Researcher: The target is an acyl-CoA thioesterase from Cryomorphaceae, possibly one domain of it: MKKSYPIHIRYNDIDSMGHVNNAVYLSYFEQARIDHFSEHVGKDWDWQTEGTLLARNEVDYKVPILLNDKPRIEVWVSQMGTKSMDVSYRIVKDVKGEEVLCTTGKSIVVCFNYQTQKTIPVPVKWREIVEKEV

The starting design is a 93-residue minibinder: GKKYIGKSFAYRVLLDGRVKVKRADREYDEDTGTSRSIGSFTVILDVSEEDTAILEEKEDAFVEAILAGDKEAAEKAQAELNAFIEYLINKYN

Here is the predicted structure of the unmutated complex.
Amino acid sequence: MKKSYPIHIRYNDIDSMGHVNNAVYLSYFEQARIDHFSEHVGKDWDWQTEGTLLARNEVDYKVPILLNDKPRIEVWVSQMGTKSMDVSYRIVKDVKGEEVLCTTGKSIVVCFNYQTQKTIPVPVKWREIVEKEV
Amino acid sequence: GKKYIGKSFAYRVLLDGRVKVKRADREYDEDTGTSRSIGSFTVILDVSEEDTAILEEKEDAFVEAILAGDKEAAEKAQAELNAFIEYLINKYN
């Protein structure tokens, strides 16, 4: 089951054209994937030794997000190897009772220990979380 | 008007060493610019130790290419990984 989180748009997220700045979407992605894993591993998880290195972000911008919109972001692990994961995102909003797809995206992350500067296998606890997803 | 099928593959290596694979098919209509889902399936494969090692090698090649910023190598590695996933489905399913 995909996990969904509200996006709280800040005034500083909005560019001069009245839209969420394209670069800010990457911050929404990051927060969503951290929230997703933190719900199961706790806020004290040692991201320094069992963390991730972001290798690629892909973003398709379909419908702009405006200051007064109330979007939510769906996040799930769409692929998981031994040391890497694809994390997929959908940002949606409701307009007059209909769901509008605003954004799709994918992050390719490599599990990484920043103290040793080496790639690591996906932590067992993270693999457990992903295996519970359908 | 021409229609075509796009295939996508995904996999997860499970804690017990089995490999969960998903294939999703989508039909695209070039004339209308529309598409529709025409099916997907998910299956768990009991992959041999030898084939698991090959899957890991292909993941490593992809990871190395992505981290190096080598777009051509990354595209090649992704295609080889997808082809291997399809091979696993055919061999073990």

How does it sit?

Modeller: All structures and binding effects here are computed from models, not measured. The binder's first strand, around Tyr11 to Val13, pairs backbone to backbone with target Met80, and binder Leu15 rests on the target helix bearing Arg127 and Glu131. The binder's first helix places Glu59 at the target's Gly81–Ser84 turn, then lays Phe62, Val63, Ile66 and Leu67 across the target's sheet.

Researcher: What does Leu14Tyr do? The binder's leucine lies against target Glu131.

Modeller: The prediction is essentially unchanged, so the starting design remains the running best. The pose differs, and the tyrosine finds no lasting partner on the target.

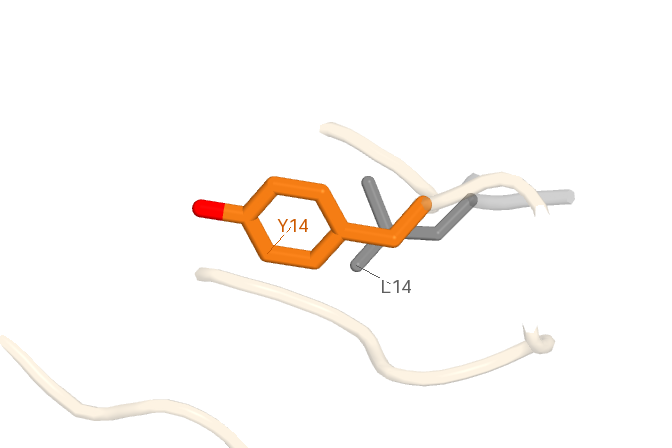
Leu14Tyr, with the old binder overlaid on the new pose, the old side chain gray, the new one orange, and no target residue (otherwise blue) near enough to draw. Only one of the repeated predictions is pictured each time, with dashes for its possible hydrogen bonds; the text counts only contacts that most of the models share.

Researcher: And Glu59Lys? The glutamate touches target Gly81 and Thr82, and hydrogen-bonds to the backbone from Thr82 to Ser84 and to Ser84 itself.

Modeller: It comes out behind in the prediction. Lysine reaches target Gln79 and Asp86 instead, and binder Val13 loses its backbone pairing with target Met80. The turn probably offers backbone NH groups, which suit a carboxylate but not an amine.

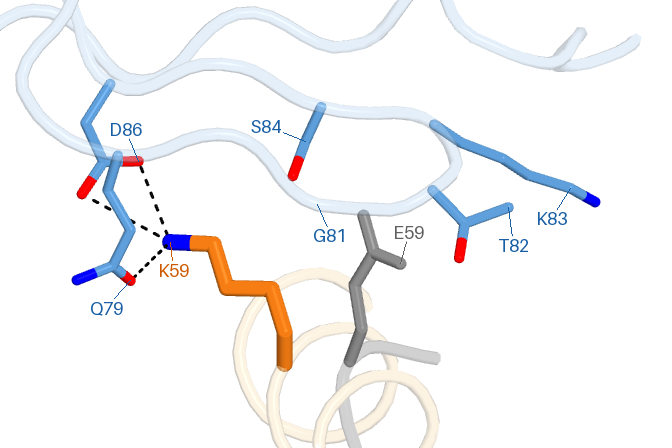
Glu59Lys with target Gln79, Gly81 to Ser84, and Asp86.

Researcher: What about Tyr11Phe + Ile38His + Glu59Ala? Tyr11 lies on target Gln79 and Gly81 and pairs with Met80, Ile38 has no regular contact, and Glu59 holds the turn.

Modeller: The predicted effect is strongly negative, and no reliable pose emerges. Losing the carboxylate is a plausible cause, but the substitutions can't be separated.

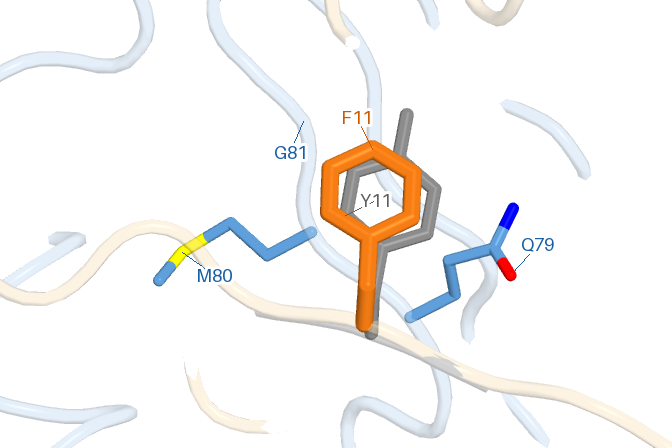
Tyr11Phe, overlaid on the earlier pose, with target Gln79, Met80 and Gly81.

Researcher: Leu67Val changes a residue resting on target Leu53. How does it fare?

Modeller: It is expected to hurt. Valine only grazes that leucine, and is probably too short to maintain the hydrophobic contact.

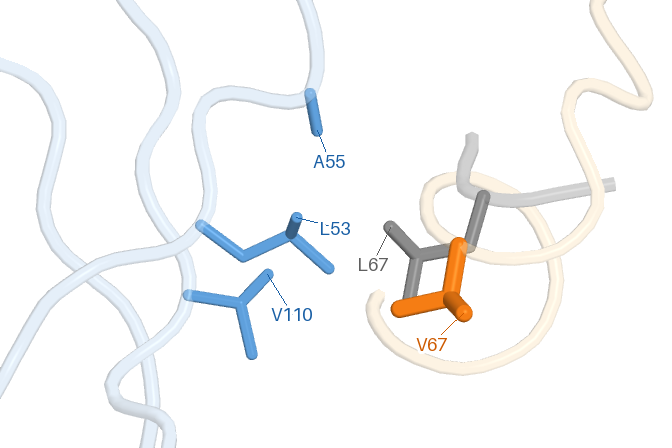
Leu67Val with target Leu53, Ala55 and Val110.

Researcher: And Phe9Val, where the ring just brushes target Gln79?

Modeller: The computed effect is about neutral, and the variant isn't kept. Valine brushes the same residue, suggesting a peripheral position. Binder Glu59 loses several hydrogen bonds, without an evident penalty.

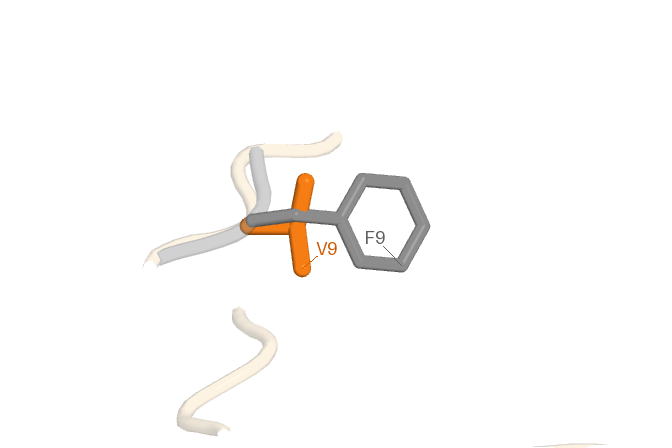
Phe9Val, with no target residue near enough to draw.

Researcher: What happens with Val13Tyr? The valine sits on target Gly81, and its backbone bonds to target Met80 and Arg127.

Modeller: It is predicted to impair binding severely. Those contacts survive and the ring adds target Thr82, while binder Arg12 loses a hydrogen bond to target Glu133. That hardly explains so large a drop, though the site may favor a compact side chain.

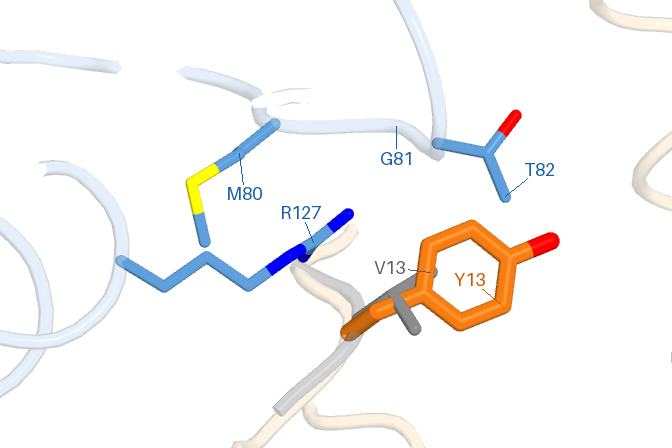
Val13Tyr with target Met80, Gly81, Thr82 and Arg127.

Researcher: How about Phe9Tyr + Asp60Thr? Phe9 grazes target Gln79, and Asp60 forms a salt bridge with target Lys83.

Modeller: The pair comes out ahead in the prediction and becomes the running best. Tyr9 remains marginal, Thr60 hydrogen-bonds to that lysine, and binder Glu59 now also leans on it. A neutral polar partner seems sufficient there, although neither substitution can be credited alone.

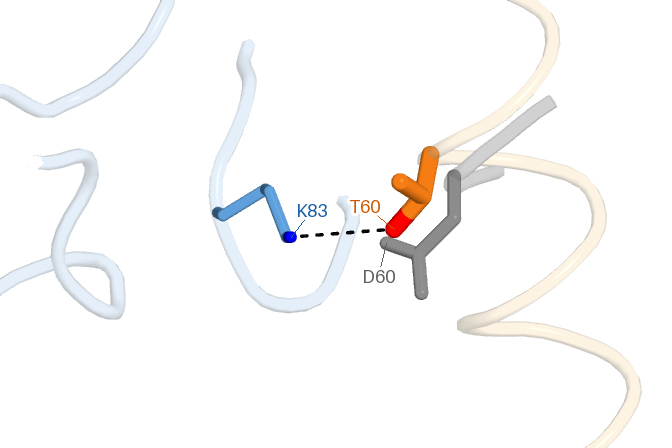
Asp60Thr with target Lys83.

Researcher: On that background, what of Leu14Phe + Glu56Asp + Leu67Ile? The old residues touch, respectively, target Glu131, Thr82, and Leu53 with Ala55.

Modeller: This variant is computed to be unfavorable. Phe14 keeps its contact, Asp56 adds a salt bridge to target Lys83, and Ile67 trades target Ala55 for Val110. The cause is unclear, but an extra charge pair evidently guarantees nothing.

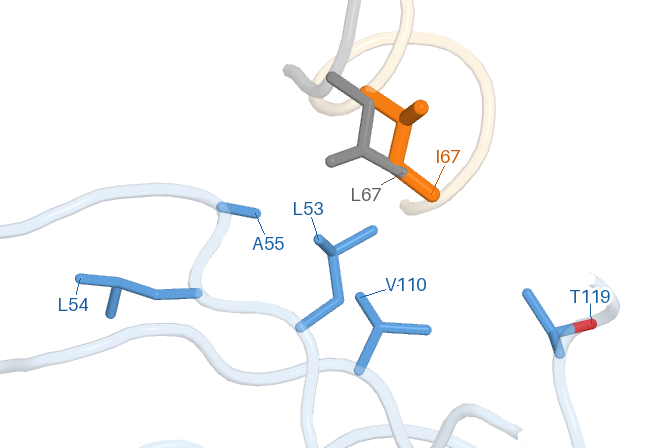
Leu67Ile with target Leu53, Leu54, Ala55, Val110 and Thr119.

Researcher: And Tyr11Ser + Glu56Ser + Val63Gln? Tyr11 covers target Gln79 and Gly81, Glu56 touches target Thr82, and Val63 meets target Val110.

Modeller: It falls far behind in the prediction, with no dependable placement. Removing an aromatic surface and putting an amide on a hydrophobic patch could both contribute.

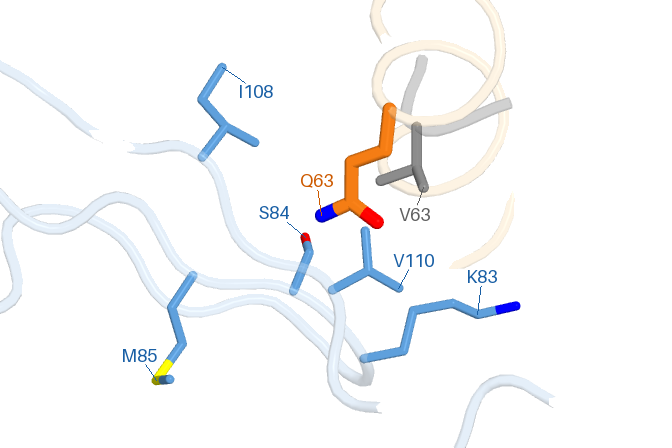
Val63Gln, overlaid on the earlier pose, with target Lys83, Ser84, Met85, Ile108 and Val110.

Researcher: What does Glu56Asn do alone, at that contact with target Thr82?

Modeller: The predicted effect is negative. Asparagine still touches the threonine, while binder Glu59 gains a hydrogen bond there but stops leaning on target Lys83. Glutamate's length or charge may matter near that lysine.

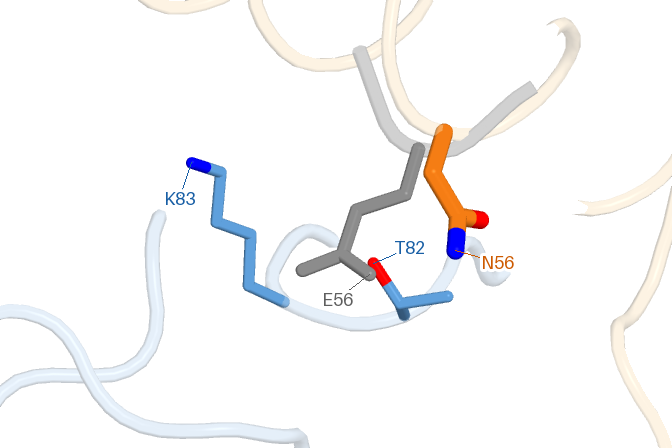
Glu56Asn with target Thr82 and Lys83.

Researcher: And Leu14Lys + Glu56Arg, replacing the residues against target Glu131 and Thr82?

Modeller: Together they are expected to hurt. Lys14 only skims target Arg127 and Glu131. Arg56 stays on target Thr82, but binder Glu59 and Thr60 both lose contact with target Lys83, perhaps because the added positive charge pushes it away.

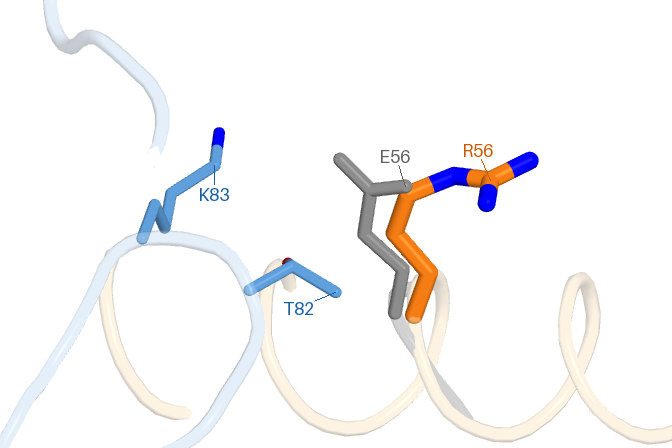
Glu56Arg with target Thr82 and Lys83.

Researcher: What about Glu59Asp + Thr60Asp? Glu59 grips the target's turn, and Thr60 hydrogen-bonds to target Lys83.

Modeller: That is computed to be highly unfavorable, and the pose becomes uncertain. The starting design accommodated Asp60, so suspicion falls on Asp59, which retains the charge but may not reach the turn's backbone.

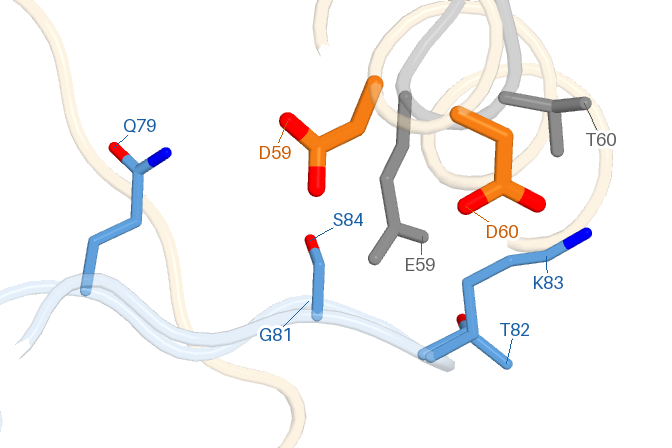
Glu59Asp + Thr60Asp, overlaid on the earlier pose, with target Gln79 and Gly81 to Ser84.

Researcher: How does Arg12Met + Val13Gly + Val63Ile fare? Arg12 bonds to the backbone of target Val77 and Val130, lies on Met80 and Val130, and forms a salt bridge with Glu133. Val13 pairs with target Met80, and Val63 touches target Val110.

Modeller: It comes out behind in the prediction. The pose shifts: Met12 lies on target Val130 and Glu131, Ile63 adds target Lys83, and binder residues 11 and 13 both lose their pairing with target Met80. Flexible glycine may loosen the strand, though it isn't tested alone.

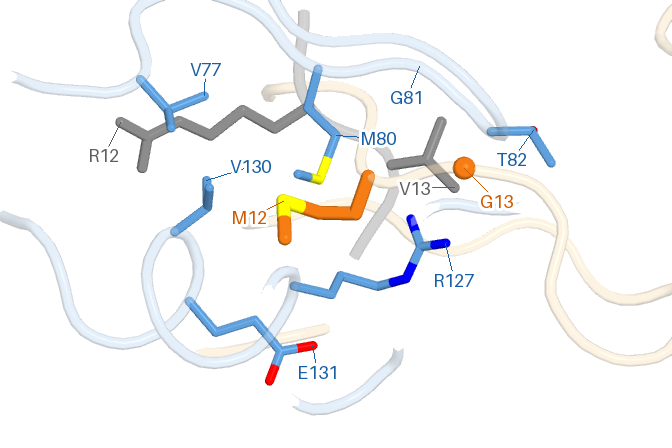
Arg12Met + Val13Gly with target Val77, Met80, Gly81, Thr82, Arg127, Val130 and Glu131.

Researcher: And Ile66Leu? The isoleucine sits against target Ala55, Arg56 and Ile108.

Modeller: It is predicted to improve binding, and is carried forward as the running best. The partners are unchanged, so any explanation is tentative: leucine may fit the patch more closely, and it generally suits helices better.

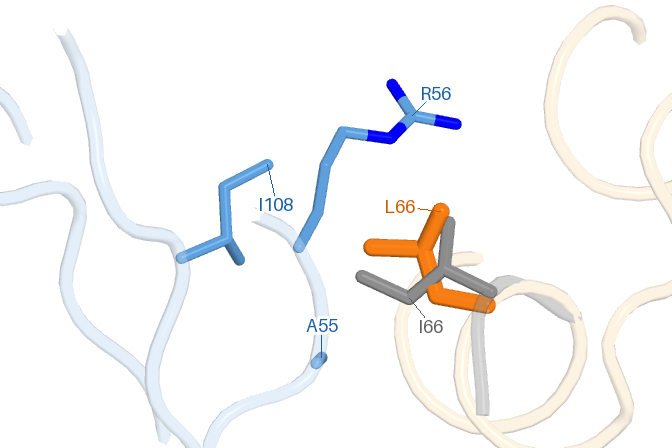
Ile66Leu with target Ala55, Arg56 and Ile108.

Researcher: What of Leu14Tyr + Leu66Lys? Leu14 touches target Glu131, and Leu66 covers that same patch.

Modeller: The predicted effect is large and negative. Tyr14 keeps its contact, but Lys66 gives up target Ala55 and Ile108 and brings its positive charge close to target Arg56. Since Leu14Tyr alone was neutral earlier, the lysine is the likelier cause.

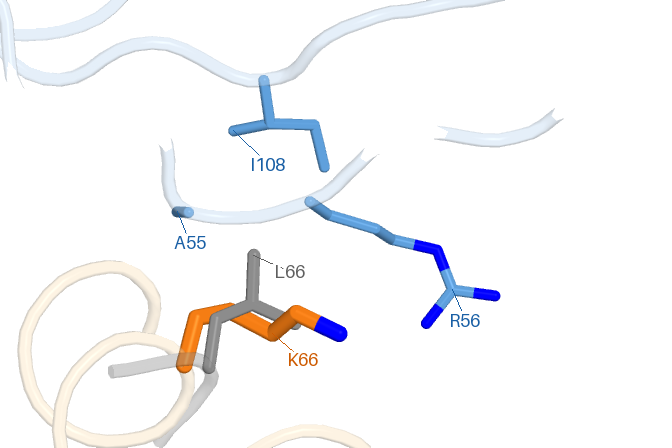
Leu66Lys with target Ala55, Arg56 and Ile108.

Researcher: And Tyr11Phe + Arg12Phe + Lys71Arg? Tyr11 lies along target Gln79 to Gly81, Arg12 has its backbone partners and salt bridge to target Glu133, and Lys71 makes no stable contact.

Modeller: This combination is expected to help, and becomes the running best. Phe11 keeps the tyrosine's contacts and adds a backbone hydrogen bond to target Gln79. Phe12 gives up the polar bonds and nestles among target Val77, Ser78, Gln79, Met80, Val130 and Val134, while Arg71 stays out of the interface. Filling that largely hydrophobic pocket is a plausible reason, although no variant isolates it.

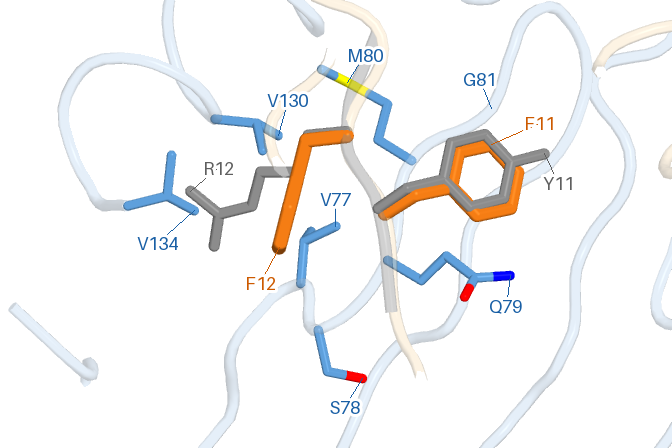
Tyr11Phe + Arg12Phe with target Val77 to Gly81, Val130 and Val134.

Researcher: What does Val13Ile do, where the valine contacts target Met80, Gly81 and Arg127?

Modeller: It is computed to be unfavorable. Isoleucine retains those contacts, but binder Glu59 and Thr60 each lose a hydrogen bond to target Lys83. As with tyrosine, extra bulk beside the turn may be hard to accommodate.

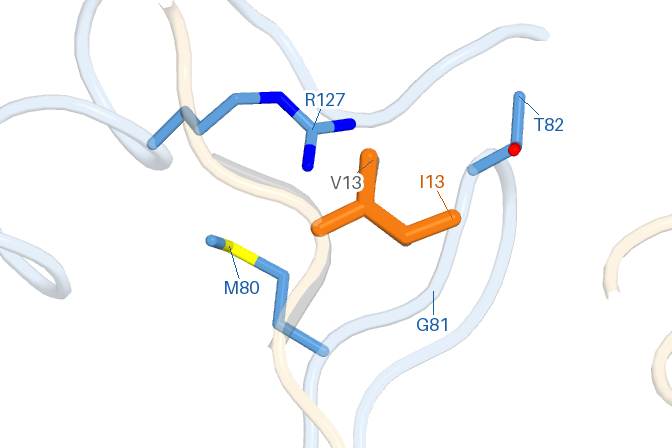
Val13Ile with target Met80, Gly81, Thr82 and Arg127.

Researcher: Which design is best overall?

Modeller: The one carrying Phe9Tyr + Tyr11Phe + Arg12Phe + Asp60Thr + Ile66Leu + Lys71Arg. It comes out far ahead of the start in the prediction, with a confidently modelled interface.

Its sequence is: GKKYIGKSYAFFVLLDGRVKVKRADREYDEDTGTSRSIGSFTVILDVSEEDTAILEEKETAFVEALLAGDREAAEKAQAELNAFIEYLINKYN

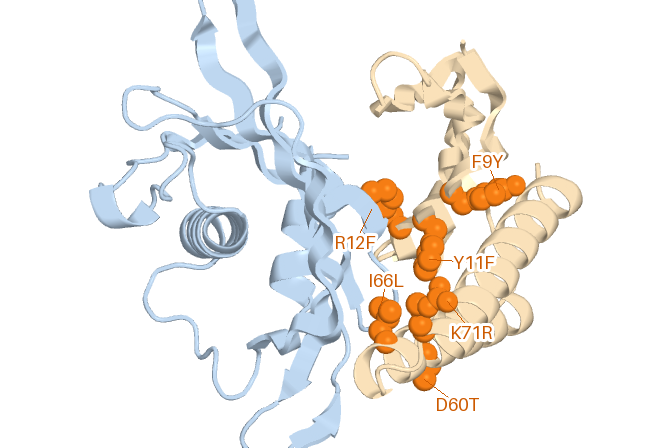
The final complex, with the target pale blue, the binder pale orange, and side chains that differ from the start as orange spheres.

Researcher: So what does this target want from a binder?

Modeller: The predictions favor a binder strand paired with target Met80, carrying an aromatic ring at 11, phenylalanine at 12 for the pocket by target Val77 and Val130, and compact valine at 13. Binder Leu14 and Leu15 meet the target helix, with 14 apparently less demanding.

On the binder's helix, they favor glutamate at 59 for the target's Gly81–Ser84 turn, supported by Glu56 and Thr60. Binder Phe62, Val63, Leu66 and Leu67 supply hydrophobic cover for target Leu53, Ala55, Ile108 and Val110, with leucine preferred at 66 and 67.

They argue against enlarging residue 13, shortening 59 or 67, and placing positive charge near target Lys83 or Arg56. Fit appears to matter more than additional salt bridges.